# Tuning a nanobody against a helicase associated domain

The target is a helicase associated domain-containing protein from Micrococcaceae, possibly just one domain of it: MKSVSRPSMPGGPVASAERIIAFYQEVGTLPRVTAARDSDEGELYRALKRMRILQRQGRFDPEAASLLDAGCPGWANGRAFGSDRLWQERRDQLVDWAVKNGRLPHPSAGDETERSLASLVAAYRKHALHGRHPERIKELNELIPGWAGTPEWVPQA

The starting nanobody is: EVQLVESGGGVVQPGRSLRLSCAASGFPIRWFSLHWVRQAPGKGLEWIGNIDGRGNTNYNPSLKSLVTISRDDSTNTLYLQMNSLRAEDTAIYYCARLRGIQLYGEPYPIAYWGKGTLVTVSS

Predicted complex (target, then binder):
Amino acid sequence: MKSVSRPSMPGGPVASAERIIAFYQEVGTLPRVTAARDSDEGELYRALKRMRILQRQGRFDPEAASLLDAGCPGWANGRAFGSDRLWQERRDQLVDWAVKNGRLPHPSAGDETERSLASLVAAYRKHALHGRHPERIKELNELIPGWAGTPEWVPQA
Amino acid sequence: EVQLVESGGGVVQPGRSLRLSCAASGFPIRWFSLHWVRQAPGKGLEWIGNIDGRGNTNYNPSLKSLVTISRDDSTNTLYLQMNSLRAEDTAIYYCARLRGIQLYGEPYPIAYWGKGTLVTVSS
């Protein structure tokens, strides 16, 4: 029994699944949350997001789900897919910058790129304190041992 | 996955030159201090030298005039140029990477090794 397609999946869920698979095969990743809202990728991302919601609810078209399972295995786990790519890009920017400059970035720097990377370090120091993103914290510990600093130099409220 | 694969070894005559390559995958070589180390038959490991993430090289003083380390970041490949080879240069040559990037002079151990490439200097 086939479910009724939603307006957010132009041409129905099977057609939208096929477009997402084609994007994945050509680009090497699923449609991203950072895509421009009115772009083709942005439309595919919104369809994918809706598909994931329906899948969690047990309401997604089983034919479209089977196509996606075959064409882009792991598609239903959007947080790991999109969020991890953004993390990898920011991690690589931080490491490249730190190696080039021989130090970690400072939050009071005049340079906007350095300040942005310093904000990233500060955010992950806070994540570490609250037990968030343990695999990312493990990566930072391995790549940049000592990146978290010591309690003595950590600013106090 | 971190991999280091050496190549370019073989049998060469004394006095000749040889260039070894180390193809790296799983990481950008520009991030890490990369090392060449060799082991002659029945001997311990001998450090040859390194190239760090900023392109600075350091050499074992006893080998400094005979070797040059370089890298090509676009092909992710590390090189060892050896000149005026002698019988005592017969060894297995390894490339190696430290565990993490060195920002503050941390004495990290070597954590990743290639399988090595054999160089035999023989007439």

Numbering runs sequentially along each chain rather than by an antibody scheme. The target site includes a helix carrying D92, V95, D96 and V99, the loop from G102 to L104, and a patch from L143 to P145.

In the binder's CDR1 loop, R30 forms a salt bridge with target D96, while W31 lies against the helix. In its CDR3, I101 bridges helix and patch, L103 and Y104 meet the target loop, and Y108 reaches target P145.

All structures and binding effects here are computed, and only experiments could confirm them.

## Candidate 1

Q: What does G100N+L103S+Y108I do in CDR3?

A: It is predicted to impair binding severely. Binder G100 only grazes the target, but L103 rests against target A98 and the neighbouring loop, and Y108 hydrogen-bonds to the backbone of target P145. Serine offers less nonpolar surface and isoleucine lacks a hydroxyl. Either loss could matter, but the variant cannot be reliably placed.

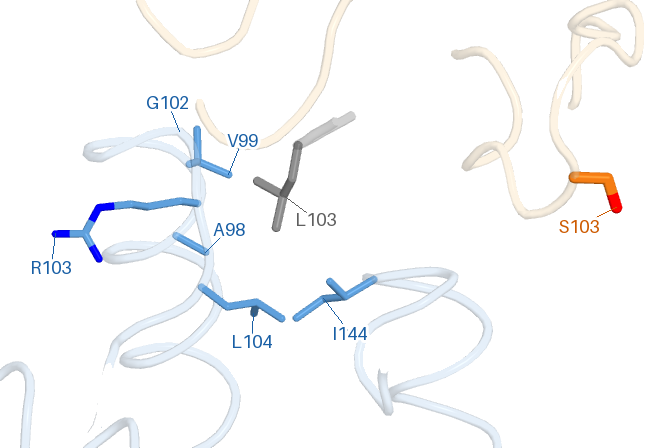
L103S on the earlier pose near target A98, R103 and L104, with the old side chain gray, the new orange and target residues blue. The close-ups each come from a single predicted structure, whose polar contacts are dashed; the text goes by what most predictions agree on, which may be fewer bonds.

## Candidate 2

Q: How does W31N+R54Y+R99Y+Y104L fare?

A: These swaps are predicted to impair binding greatly, and no dependable complex emerges. Binder R54 and R99 are peripheral, whereas W31 covers target D92, V95 and L143, and Y104 hydrogen-bonds to the backbone of target L104. Losing those two aromatics is a plausible cause.

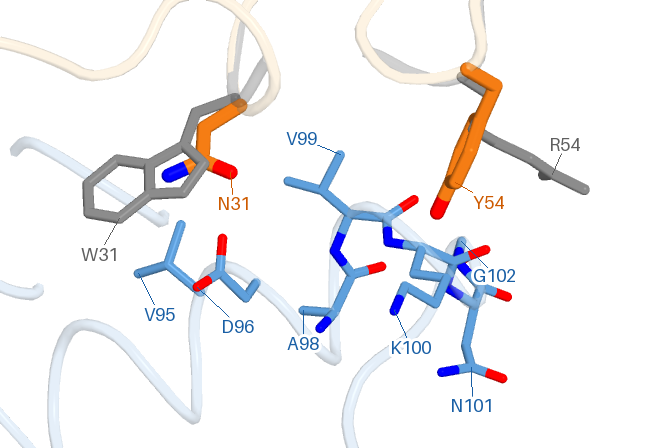
W31N+R54Y on the earlier pose, near target V95, D96, V99 and K100.

## Candidate 3

Q: What about I29L+G53S+Y108G?

A: Predicted binding is about unchanged. Binder position 29 makes no lasting contact, and 53 still brushes target V99. Glycine gives up the tyrosine's packing and hydrogen bond at target P145, suggesting that these are dispensable here. The starting design remains the running best.

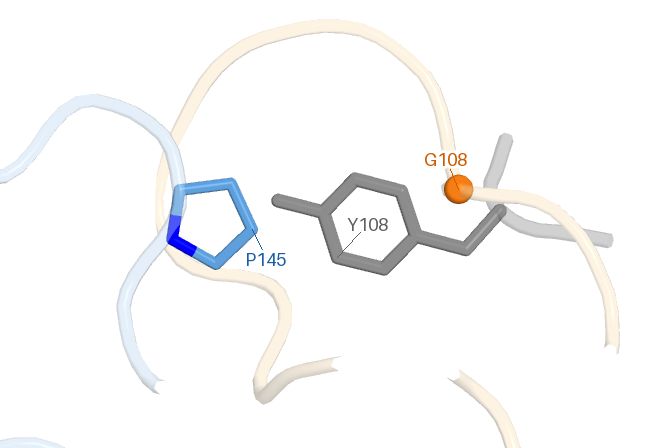
Y108G beside target P145.

## Candidate 4

Q: Does R54K in CDR2 matter?

A: Modelled binding stays level, and the swap is not kept. Lysine preserves the positive charge and light contact with target V99 and K100, dropping only a faint touch on target G102.

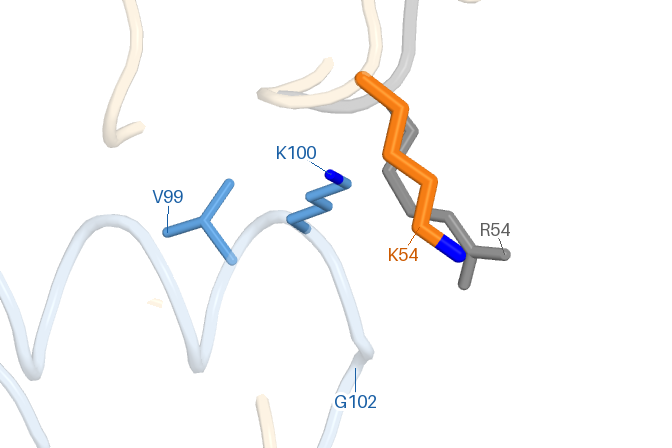
R54K near target V99, K100 and G102.

## Candidate 5

Q: What follows from G53V+I101W+Y104W?

A: The combination is predicted to impair binding sharply. Binder I101 nestles among target V95, V99 and I144 and shares a backbone hydrogen bond with target L143. Tryptophan may overfill that space, although all three swaps add bulk and no trustworthy structure shows which matters.

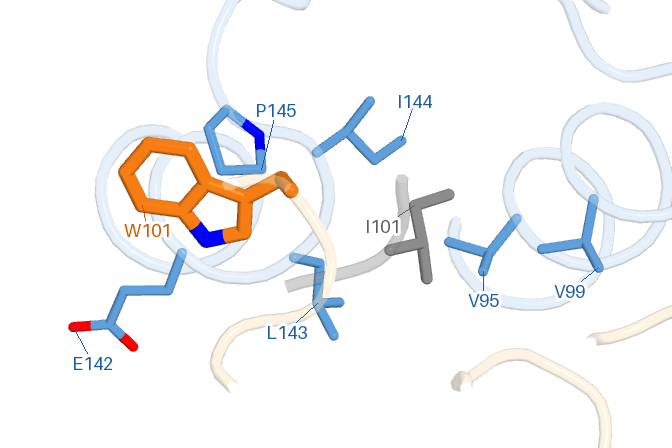
I101W on the earlier pose, among target V95, V99, L143 and I144.

## Candidate 6

Q: What does the CDR3 charge reversal E106R do?

A: It is predicted to improve binding and becomes the running best. Neither side chain holds a contact with the target, but nearby binder Y104 gains a backbone-to-backbone hydrogen bond with target G102. The effect may be indirect, through how CDR3 settles.

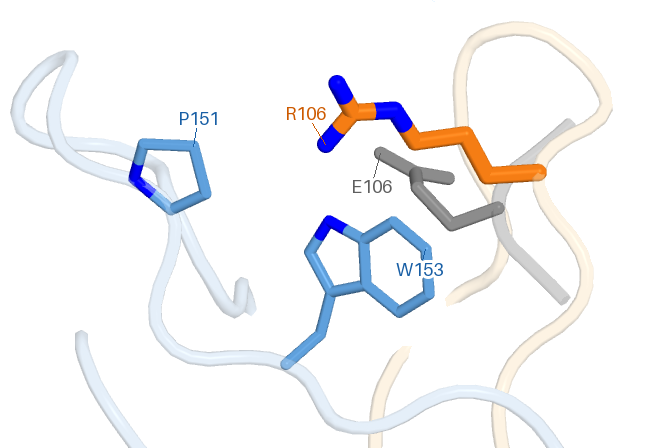
E106R with target P151 and W153, the old binder overlaid on the new pose.

## Candidate 7

Q: With R106 in place, how does I29L+L34M+Q102R fare?

A: It is predicted to impair binding heavily, leaving the binder's placement uncertain. None of the replaced residues consistently touches the target, so contacts do not explain the result.

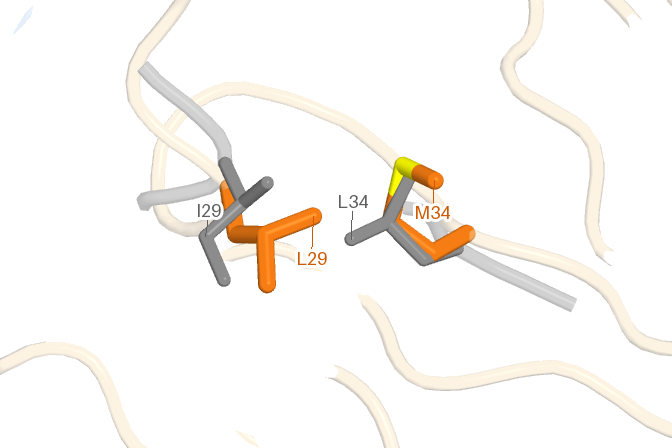
I29L+L34M, with no target residue close enough to draw.

## Candidate 8

Q: And I29L+G53S+L98E+Q102R?

A: This set is predicted to improve binding, and all four swaps carry forward. Binder S53 skims target V99 as glycine does, and the others make no stable contact, so the cause is unclear. I29L and Q102R also occur in candidate 7: a group's outcome is no verdict on each member.

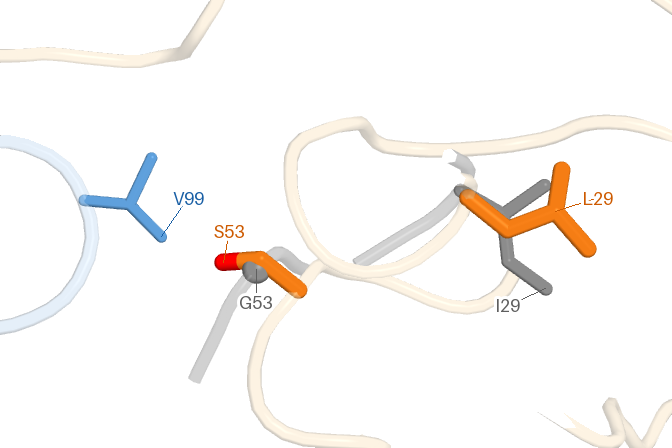
G53S+I29L with target V99.

## Candidate 9

Q: How does R54K behave in this new background?

A: Predicted binding again holds steady, so arginine stays. Binder R54 now hydrogen-bonds to the backbone of target K100, while lysine only grazes target V99 and K100. That bond apparently adds little.

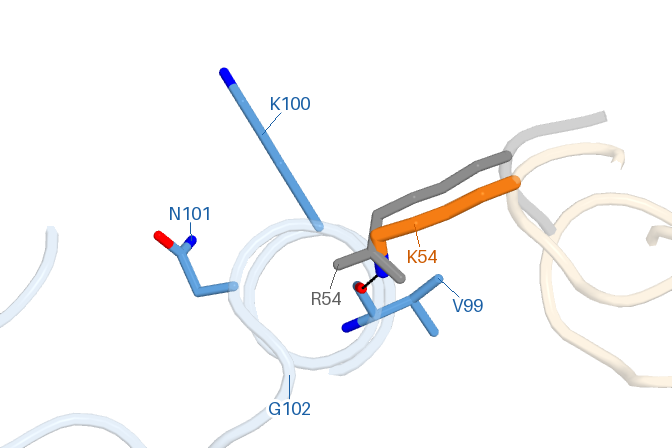
R54K near target V99, K100, N101 and G102.

## Candidate 10

Q: What happens with W31K alone?

A: The swap is predicted to impair binding drastically, with no convincing bound arrangement. Binder W31 spreads over target D92, V95, V99 and L143 and hydrogen-bonds to target D96. Lysine might seem suited to the aspartates, but its thin, charged chain probably cannot replace a broad ring over nonpolar residues.

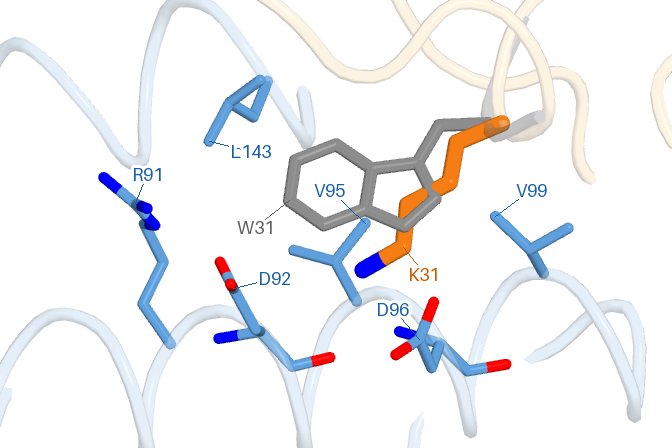
W31K on the earlier pose, facing target D92, V95, D96, V99 and L143.

## Candidate 11

Q: What happens with L34M alone?

A: This CDR1 swap is predicted to improve binding and joins the running best. Neither residue engages the target, so altered packing within the nanobody is only a guess. All three swaps from candidate 7 are now present, alongside G53S+L98E, which shows how much background matters.

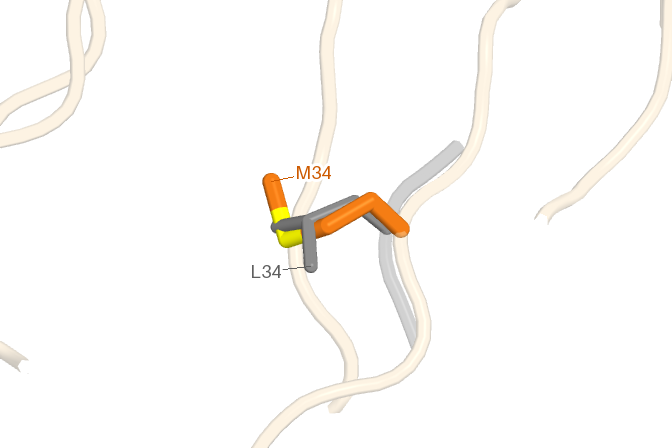
L34M, with no target residue near enough to show.

## Candidate 12

Q: What does S53Y bring to CDR2?

A: It is predicted to impair binding. Tyrosine turns a light touch on target V99 into packing against target V99 and K100, but binder W31 loses its own contact with that valine. The new ring may be displacing a more useful one.

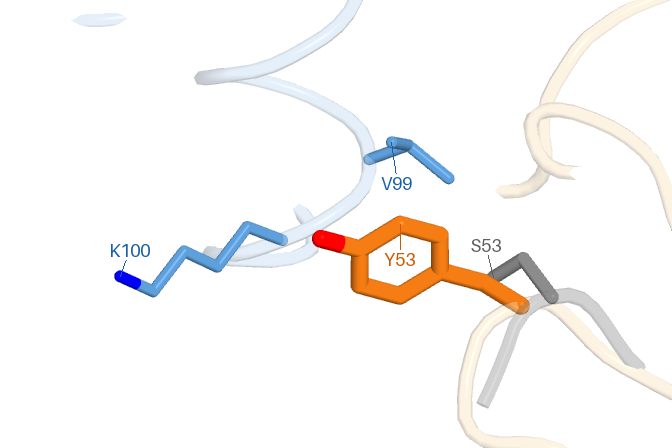
S53Y beside target V99 and K100.

## Candidate 13

Q: How does R30K+W31Y+M34L+Y108G compare?

A: Together they are predicted to impair binding substantially. The salt bridge to target D96 disappears. Binder Y31 still lies on the helix but loses target D92, L143 and the hydrogen bond to D96. Contact with target P145 goes, binder I101 and L103 shift their packing, and binder Y112 gains a hydrogen bond to target E142. Since M34L also undoes a gain, blame cannot be pinned on one swap.

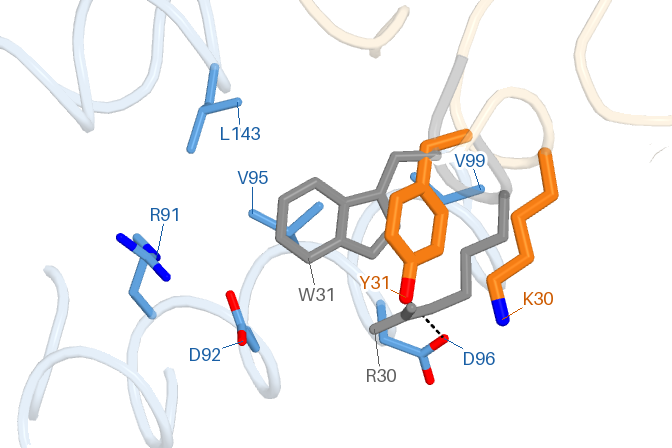
W31Y+R30K near target D92, V95, D96 and L143.

## Candidate 14

Q: What comes of R99N+Y104N+Y108Q in CDR3?

A: The trio is predicted to improve binding and is carried forward. Binder position 99 loosens its contact with target P145, while Q108 still leans on that proline without the tyrosine's hydrogen bond. Binder N104 releases target R103 and L104 but keeps the backbone bond to target G102, which needs no ring.

Elsewhere, binder L103 trades target A98 and G102 for I144, and binder F32 loses its packing against target L143. Smaller polar side chains may let CDR3 sit more comfortably, though the contacts give no clear explanation.

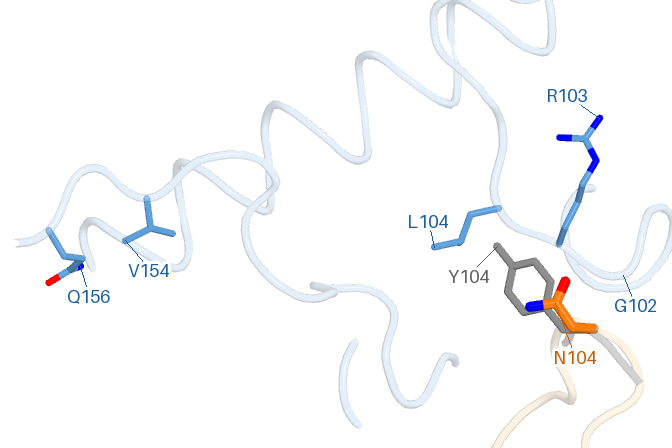
Y104N near target G102, R103 and L104.

## Candidate 15

Q: What does R30I do in CDR1?

A: It is predicted to impair binding, so arginine stays. The salt bridge with target D96 gives way to a glancing contact with target V99. Short, uncharged isoleucine cannot pair with a carboxylate, which likely explains the loss.

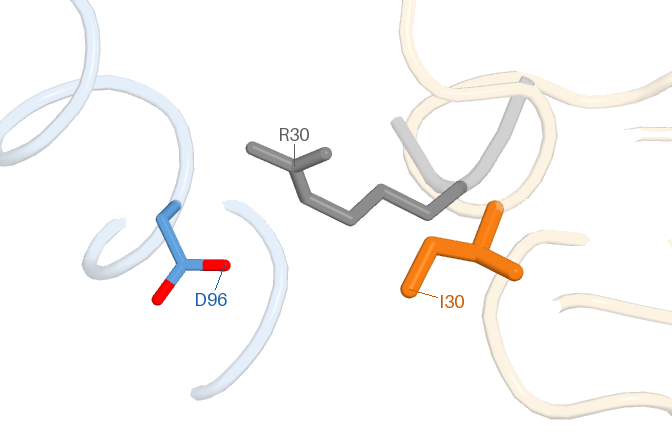
R30I beside target D96.

## What this target wants

The overall best is candidate 14, carrying I29L+L34M+G53S+L98E+R99N+Q102R+Y104N+E106R+Y108Q. Together these swaps are predicted to improve binding greatly over the start.

Its sequence is: EVQLVESGGGVVQPGRSLRLSCAASGFPLRWFSMHWVRQAPGKGLEWIGNIDSRGNTNYNPSLKSLVTISRDDSTNTLYLQMNSLRAEDTAIYYCARENGIRLNGRPQPIAYWGKGTLVTVSS

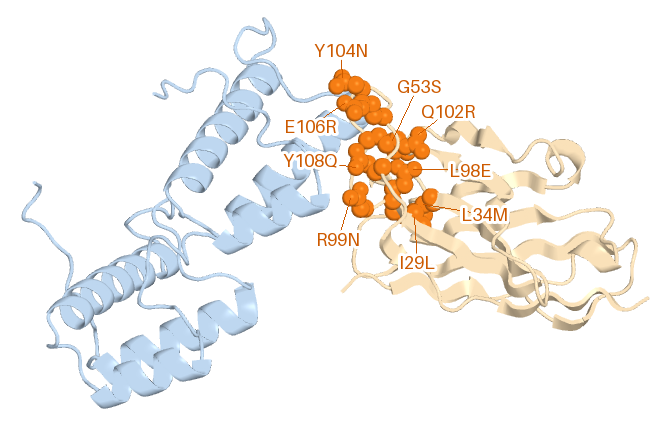
The final complex, with the target pale blue, the binder pale orange and side chains differing from the start as orange spheres.

The predictions favor arginine at binder position 30 to pair with target D96, and tryptophan at 31 to cover the helix and target L143. They also favor keeping aliphatic side chains at binder 101, against target V95, A98, V99 and I144, and at 103, against target R103, L104 and I144, although neither position is varied alone. Backbone hydrogen bonds from binder I101 and N104 to target L143 and G102 complete the core.

At the binder's edges, arginine or lysine serves at 54, and amides can replace the tyrosines at 104 and 108, at least alongside R99N. Binder M34 and R106 are favored despite lacking steady contacts. The predictions argue against lysine at 31, isoleucine at 30 and a bulky ring at 53, and against assuming that added contacts make a better design.